The target is the transcription elongation factor GreA from Chloroflexota: MTTRLTQEGYDNLRAELDDLILVRRPEISIKLQETSEGKDFEDNPEMEAVRLEQSFVEGRIKELNAVLANAEIIKSKPQFSKVDLGATITVREEDGSTSQFLLVSPAEANPLIDKISYQSPFGKALLGKAVGDTVIVNAPDGDFRVEILKIE

The starting binder is a nanobody: EVQLQASGGGLVQAGGSLRLSCAASGRTSSIVMMAWFRQAPGKEREFVTAIKVISGSTSYTDSVKGRFTISRDNAKNTVYLEMNSLKPEDTAVYYCATATKPSDYTRSRRSLYDYWGQGTQVTVSS

This is the structural model for those sequences.
Amino acid sequence: MTTRLTQEGYDNLRAELDDLILVRRPEISIKLQETSEGKDFEDNPEMEAVRLEQSFVEGRIKELNAVLANAEIIKSKPQFSKVDLGATITVREEDGSTSQFLLVSPAEANPLIDKISYQSPFGKALLGKAVGDTVIVNAPDGDFRVEILKIE
Amino acid sequence: EVQLQASGGGLVQAGGSLRLSCAASGRTSSIVMMAWFRQAPGKEREFVTAIKVISGSTSYTDSVKGRFTISRDNAKNTVYLEMNSLKPEDTAVYYCATATKPSDYTRSRRSLYDYWGQGTQVTVSS
Repeated sequence: MTTRLTQEGYDNLRAELDDLILVRRPEISIKLQETSEGKDFEDNPEMEAVRLEQSFVEGRIKELNAVLANAEIIKSKPQFSKVDLGATITVREEDGSTSQFLLVSPAEANPLIDKISYQSPFGKALLGKAVGDTVIVNAPDGDFRVEILKIE
Repeated sequence: EVQLQASGGGLVQAGGSLRLSCAASGRTSSIVMMAWFRQAPGKEREFVTAIKVISGSTSYTDSVKGRFTISRDNAKNTVYLEMNSLKPEDTAVYYCATATKPSDYTRSRRSLYDYWGQGTQVTVSS
């Protein structure tokens, strides 16, 4: 399955993959050795926490390898007439407040820093829309309406 | 659990300035967003501004944009609201609030905020 990425998106995921392989994986190996070294008790919550971290790191490595191996890098656009991958979208909410989001691939999504997936409910609702459009978003915590103010 | 203590309110003449603060204690590492809401007499509590902890990105309701500034002190788990060019319409009890769960969509919905301070009174005389 091909994953659409901008060049910047590809580079960011490669950097994450490199960090996981070259930094995090060796750190976890050291932590596993340190939490088990010289201990005789069966219940080792420190070691169990490190093994959980290992599982997350190895799972993410597998995911990133698959995404990057099947990536389709789309050409960057200097200007956007409609919302598409790589666009920064400014919206106005019903209460008058404004918010800004970068539309990214699912692998790059991070709501803590306003990166939304083009496959999320919000991303799907915005995709293909133009400045001035009003969009109704069906979200798990309730429906809401936004107006697109700017696409860059 | 997170506890919030808001302070800095008071009486000020129109055109004046105030600085509110909200100190967070408890499980502050779980906080992902901090906000100010206000409630004028006879009105429902309304969104004023929010800041995301990690990105630092801010959002403001239209009526305060350009006059109010939200900021956060990295060292003290404290959020501030600088209020300038105050108008009698800004008279309200100001509440700080925090969210501990991420959301993709909105900052202004009250249901996103799971911890609330006691509030501090701001009165702007004409």

The site on GreA combines a hydrophobic loop (Pro111, Leu112, Ile113), an aromatic patch (Phe122, Phe144) and several acids (Glu93, Asp114, Asp141). The nanobody reaches it mainly through its CDR2 and CDR3 loops. Numbering runs sequentially along each chain, not by an antibody scheme. The structures and binding effects described here, however plausible, are computed rather than measured.

## Step 1: T106V, S108I, R109F

In CDR3, Thr106 touches target Glu93, Ser108 hydrogen-bonds to it, and Arg109 forms a salt bridge with target Asp141. Do these swaps leave binding intact?

Result: No, they impair predicted binding, and no reliable pose emerges. Hydrophobic side chains probably make poor partners for these acids.

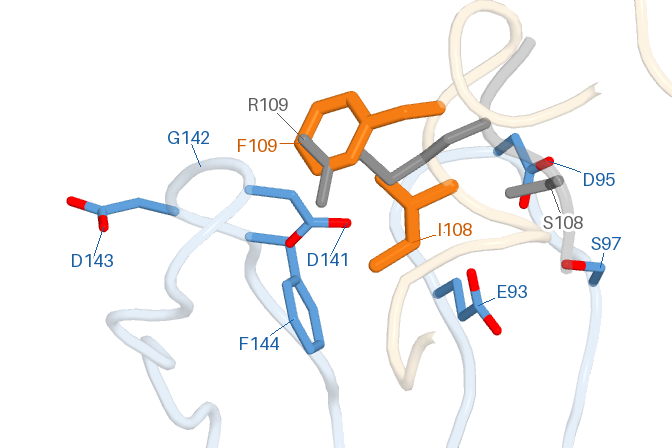
R109F and S108I on the earlier pose near target Glu93 and Asp141, with old side chains gray, new ones orange and target residues blue. Each close-up shows one of several predicted models, with close polar atoms joined by dashes; the text goes by what most predictions agree on, which may be fewer bonds.

## Step 2: S59G, T106I

Ser59 in CDR2 grazes target Thr98 and Ser99, while binder Thr106 rests against target Glu93. How does this variant bind compared with the running best?

Result: It is predicted to bind about as well, and is not kept. Ile106 reaches target Phe122 and Phe144, and hydrogen bonds appear elsewhere, so the contacts do not explain the lack of gain.

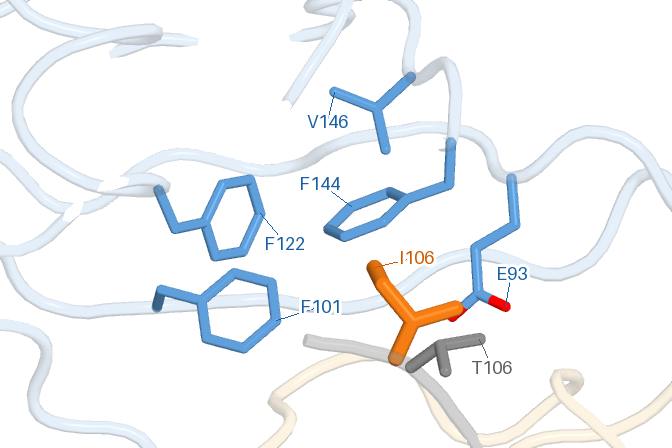
T106I with target Glu93, Phe122 and Phe144.

## Step 3: S59N, P102F, D104I

Binder Ser59 makes little contact, while CDR3's Pro102 and Asp104 lie against target Leu112 and Pro111, respectively. True or false: these swaps change binding very little?

Result: False; predicted binding deteriorates, with no dependable pose. Losing proline's rigidity may unsettle CDR3, though no swap is tested alone.

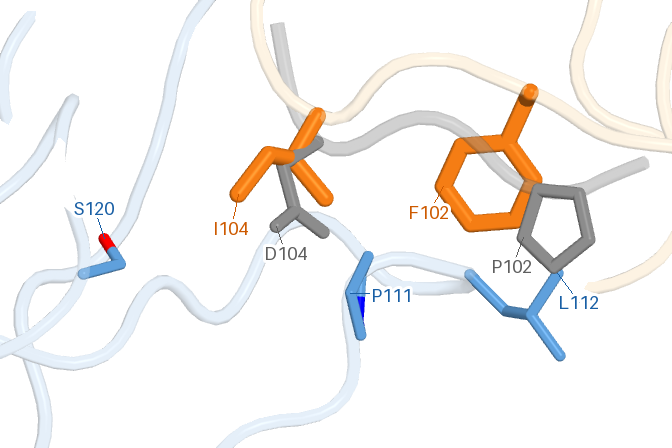
D104I and P102F with target Pro111 and Leu112.

## Step 4: S57K, Y105G, L112W

Ser57 in CDR2 hydrogen-bonds to target Asp114. In CDR3, Tyr105 nestles among target Phe122, Ala139, Pro140 and Phe144, and the binder's own Leu112 skims target Asp141. Does binding survive these swaps intact?

Result: No, they are expected to impair it, and the binder's placement becomes uncertain. Removing the tyrosine ring from its hydrophobic surroundings is a likely contributor.

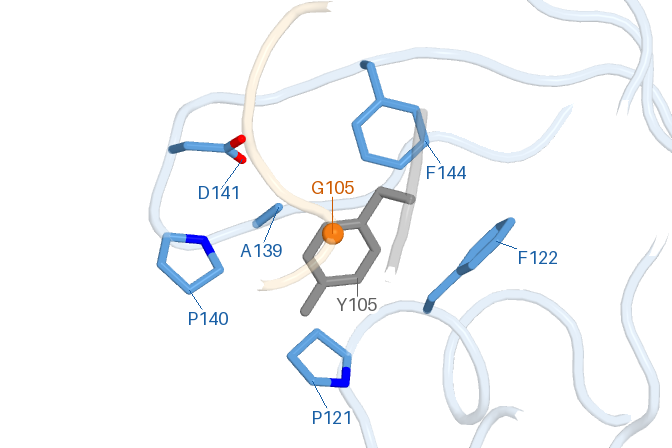
Y105G on the earlier pose, with target Phe122, Pro140 and Phe144.

## Step 5: S59D, Y105I, R109E

Binder Ser59 is peripheral, Tyr105 covers the aromatic patch, and Arg109 pairs with target Asp141. How does this variant compare with the running best?

Result: It is predicted to bind more weakly and finds no convincing pose. Glu109 plausibly repels target Asp141, and isoleucine may substitute poorly for a flat ring.

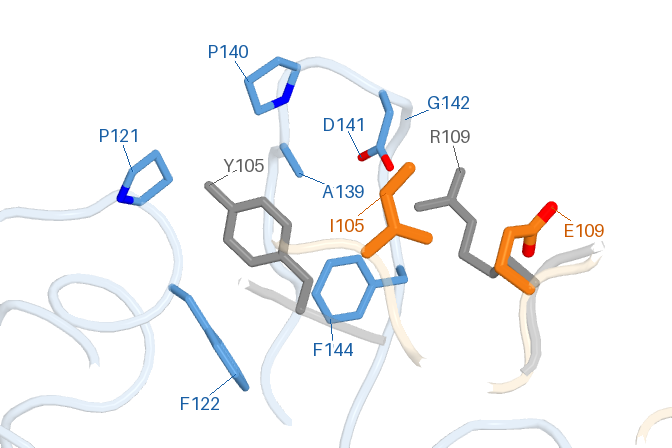
Y105I and R109E on the earlier pose, with target Phe122, Asp141 and Phe144.

## Step 6: S55Y, D104F, Y105F

Ser55 in CDR2 touches target Ile113, binder Asp104 meets target Pro111, and binder Tyr105 sits on the aromatic patch. True or false: these swaps hardly alter binding?

Result: False; modelled binding worsens. With no trustworthy pose, added bulk and the lost Tyr105 hydroxyl both remain possible causes.

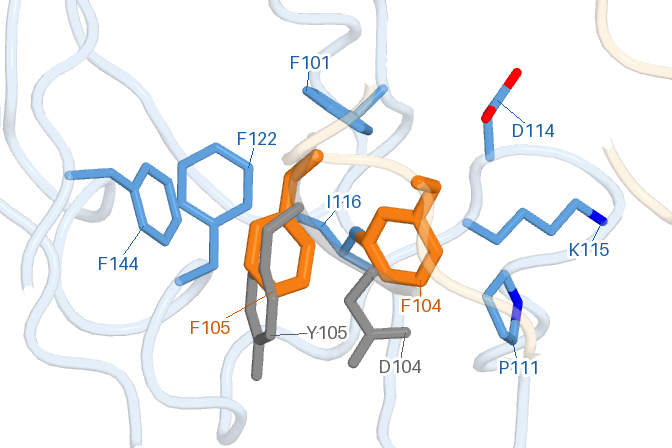
Y105F and D104F with target Pro111, Phe122 and Phe144.

## Step 7: V32G, T106D

Val32 in CDR1 leans on target Leu112, and binder Thr106 on target Glu93. Do these swaps leave binding intact?

Result: No, predicted binding suffers and the pose is unresolved. Glycine presumably gives up a hydrophobic contact, while aspartate would set one acid against another. The starting design remains the running best.

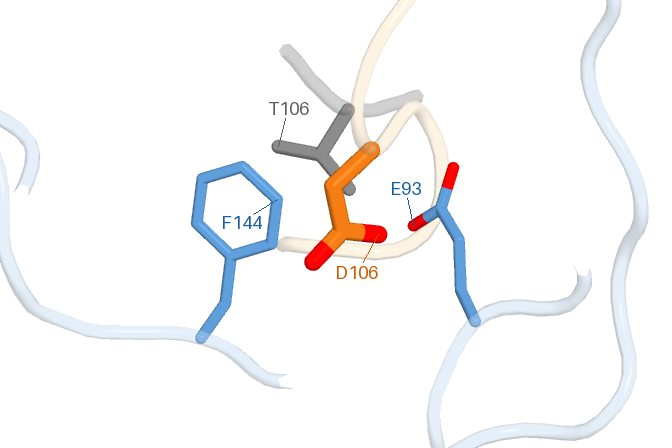
T106D on the earlier pose, with target Glu93 and Phe144.

## Step 8: S57H, R107Y

Binder Ser57 and CDR3's Arg107 both engage target Asp114, through a hydrogen bond and a salt bridge respectively. How does this variant bind compared with the running best?

Result: It is predicted to bind more tightly, and both swaps carry forward. His57 and Tyr107 each hydrogen-bond to target Asp114, with the histidine also pressing against it and the tyrosine against target Ser99. Polar rings may suit this spot because they add contact surface while still satisfying the acid.

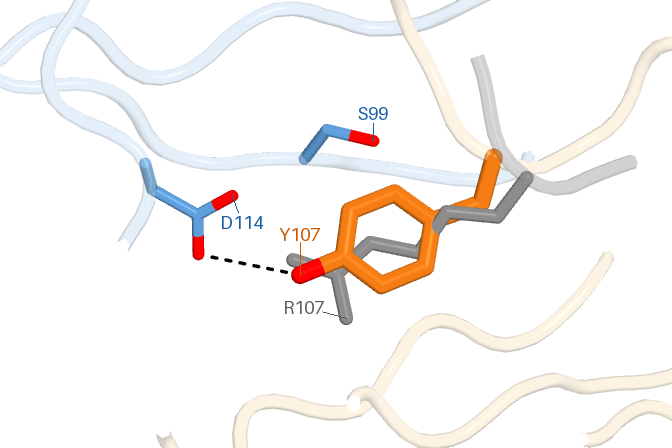
R107Y with target Ser99 and Asp114.

## Step 9: I54L, S55A

In CDR2, Ile54 contacts target Leu112 and Ile113, and binder Ser55 touches the latter. True or false: these swaps change binding very little?

Result: False; predicted binding improves, and both are kept. Leu54 and Ala55 retain the same partners. Elsewhere, binder Ser59 gains a hydrogen bond to target Ser99, while binder Thr106 loses contacts. Alanine may match the hydrophobic loop better than serine, although the leucine could matter as much.

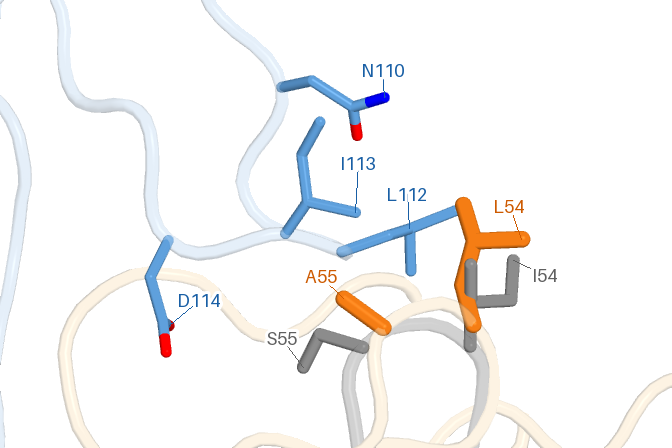
I54L and S55A with target Leu112 and Ile113.

## Step 10: L54Q, D104Y, T106S

Binder Leu54 lies on the hydrophobic loop, Asp104 now sits near the like-charged target Asp141, and binder Thr106 touches target Glu93 and Phe144. Do these swaps leave binding intact?

Result: Yes, and they are predicted to improve it, so all three stay. Gln54 keeps the loop contacts, Tyr104 rests on target Pro111 and Ile116, and Ser106 hydrogen-bonds to target Glu93. That bond and relief of charge repulsion may both help.

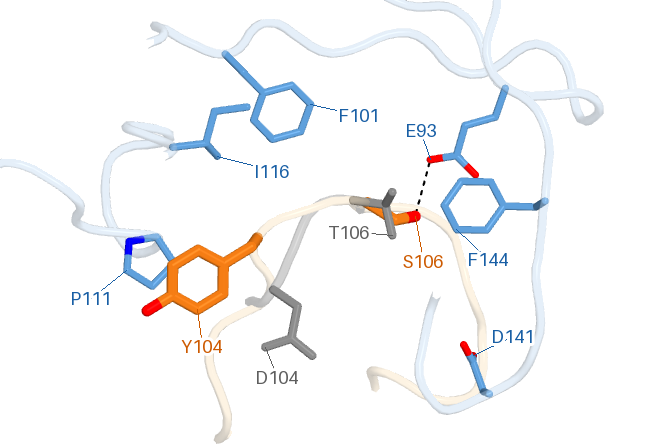
D104Y and T106S with target Glu93, Pro111, Ile116 and Asp141.

## Step 11: S103N, Y104D

In CDR3, Ser103 only brushes target Pro111, while Tyr104 contacts target Pro111 and Ile116. How does this variant compare with the running best?

Result: Its computed binding is tighter, making it the running best. Asn103 still makes little contact, and Asp104 now lies against target Ile116. Binder Tyr105 gains a hydrogen bond to target Asp141, and binder Pro102 meets target Leu112. The loop may have settled differently, which would suggest that aspartate's value here depends on its neighbours.

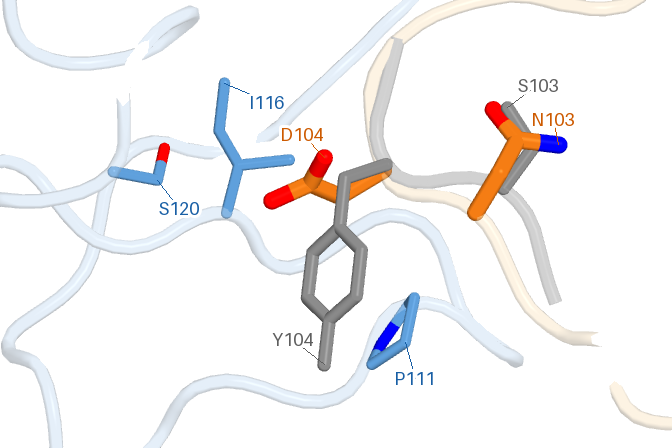
Y104D and S103N with target Pro111 and Ile116.

## Step 12: S106I, Y107R

Binder Ser106 hydrogen-bonds to target Glu93. Binder Tyr107 lies across target Ser99, Phe101 and Asp114, hydrogen-bonding to the last. True or false: these swaps make little difference to binding?

Result: False; predicted binding deteriorates. Ile106 touches target Glu93 and Phe144 but lacks serine's hydrogen bond, and Arg107 regains its salt bridge but leaves target Phe101. Charge pairing apparently cannot make up for the lost hydroxyl and ring.

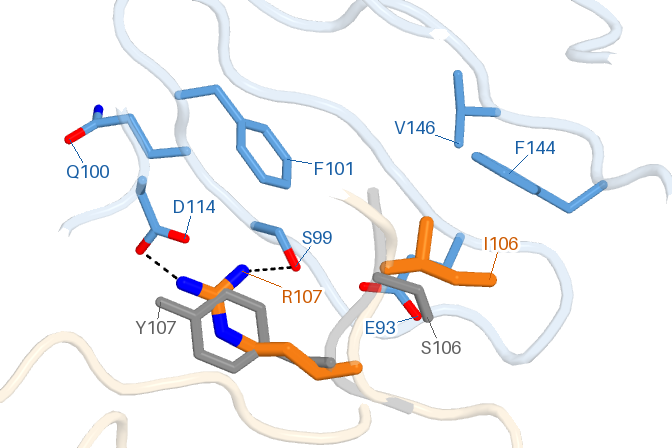
Y107R and S106I with target Glu93, Phe101 and Asp114.

## Step 13: D104G, L112G

Binder Asp104 rests on target Ile116, and binder Leu112 scarcely reaches target Asp141. Do these swaps leave binding intact?

Result: No, they weaken modelled binding. Both glycines make only glancing contact, and binder Tyr105 no longer presses against target Asp141. Extra flexibility may loosen CDR3.

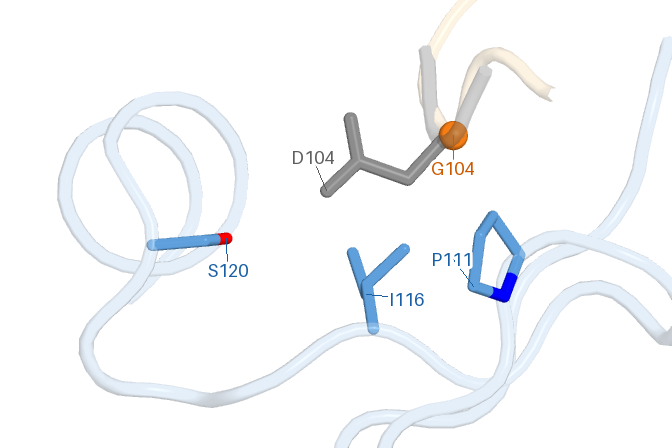
D104G with target Pro111 and Ile116.

## Step 14: Q54I, A55S, Y107R

Binder Gln54 and Ala55 cover the hydrophobic loop, while Tyr107 spans target Ser99, Phe101 and Asp114. How does this variant bind compared with the running best?

Result: It is expected to bind more weakly. Ser55 still touches target Ile113, but Ile54 does not, and Arg107 again pairs with target Asp114 while missing target Phe101. Both variants that restore arginine fare worse, which suggests a preference for tyrosine without isolating it.

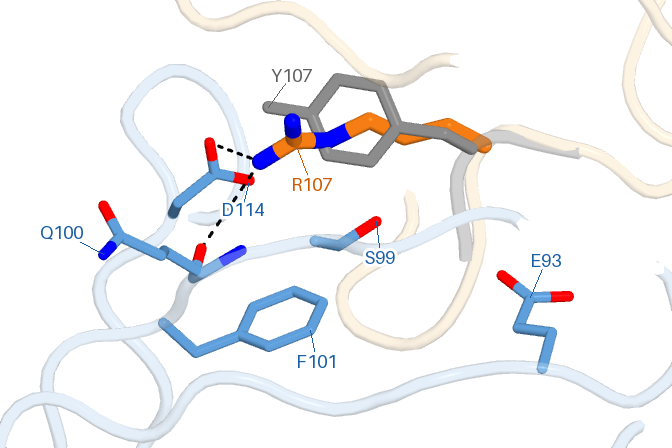
Y107R with target Ser99, Phe101 and Asp114.

## Step 15: H57S, N103S, D104E

Binder His57 touches target Ile113 and hydrogen-bonds to target Asp114. In CDR3, Asn103 grazes target Pro111, and Asp104 meets target Ile116. True or false: these swaps change binding very little?

Result: False; predicted binding declines. Ser57 keeps the hydrogen bond but loses target Ile113, Ser103 stays peripheral, and Glu104 shifts to target Pro111. Binder Tyr105 and Arg109 also fit less closely against target Asp141, so looser packing is a plausible cause.

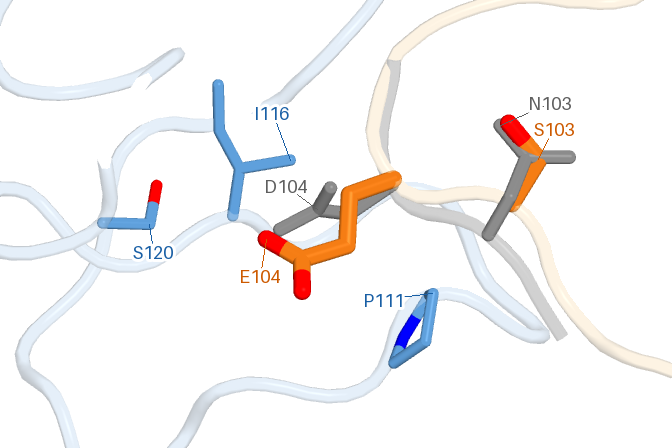
D104E and N103S with target Pro111 and Ile116.

## What this target wants

The best design overall comes from step 11: EVQLQASGGGLVQAGGSLRLSCAASGRTSSIVMMAWFRQAPGKEREFVTAIKVQAGHTSYTDSVKGRFTISRDNAKNTVYLEMNSLKPEDTAVYYCATATKPNDYSYSRRSLYDYWGQGTQVTVSS

It carries I54Q, S55A, S57H, S103N, T106S and R107Y. Its predicted binding is far better than the starting design's, and its modelled interface is moderately confident.

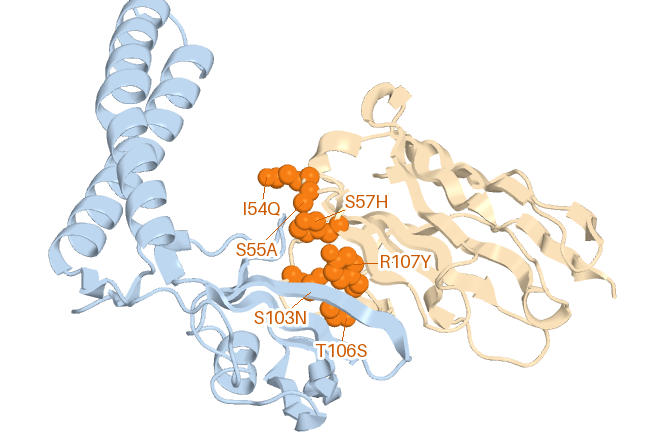
The final complex, with the target pale blue, the binder pale orange and side chains that differ from the start as orange spheres.

Because swaps always come in groups, preferences at single positions are inferences. In CDR3, the predictions favor Tyr105 on the aromatic patch, the small hydroxyls of Ser106 and Ser108 beside target Glu93, Tyr107 across target Phe101 and Asp114, and Arg109 paired with target Asp141.

Along the hydrophobic loop, they favor the nonpolar binder residues Val32, Ala55 and Pro102, with a side chain such as glutamine or leucine at 54 spanning target Leu112 and Ile113. Binder Lys52 and His57 supply a positive charge and a polar ring for target Asp114.

The predictions argue against variants that replace Tyr105, put acids at binder positions 106 or 109, strip the target's acids of their polar partners, or introduce glycine into CDR3.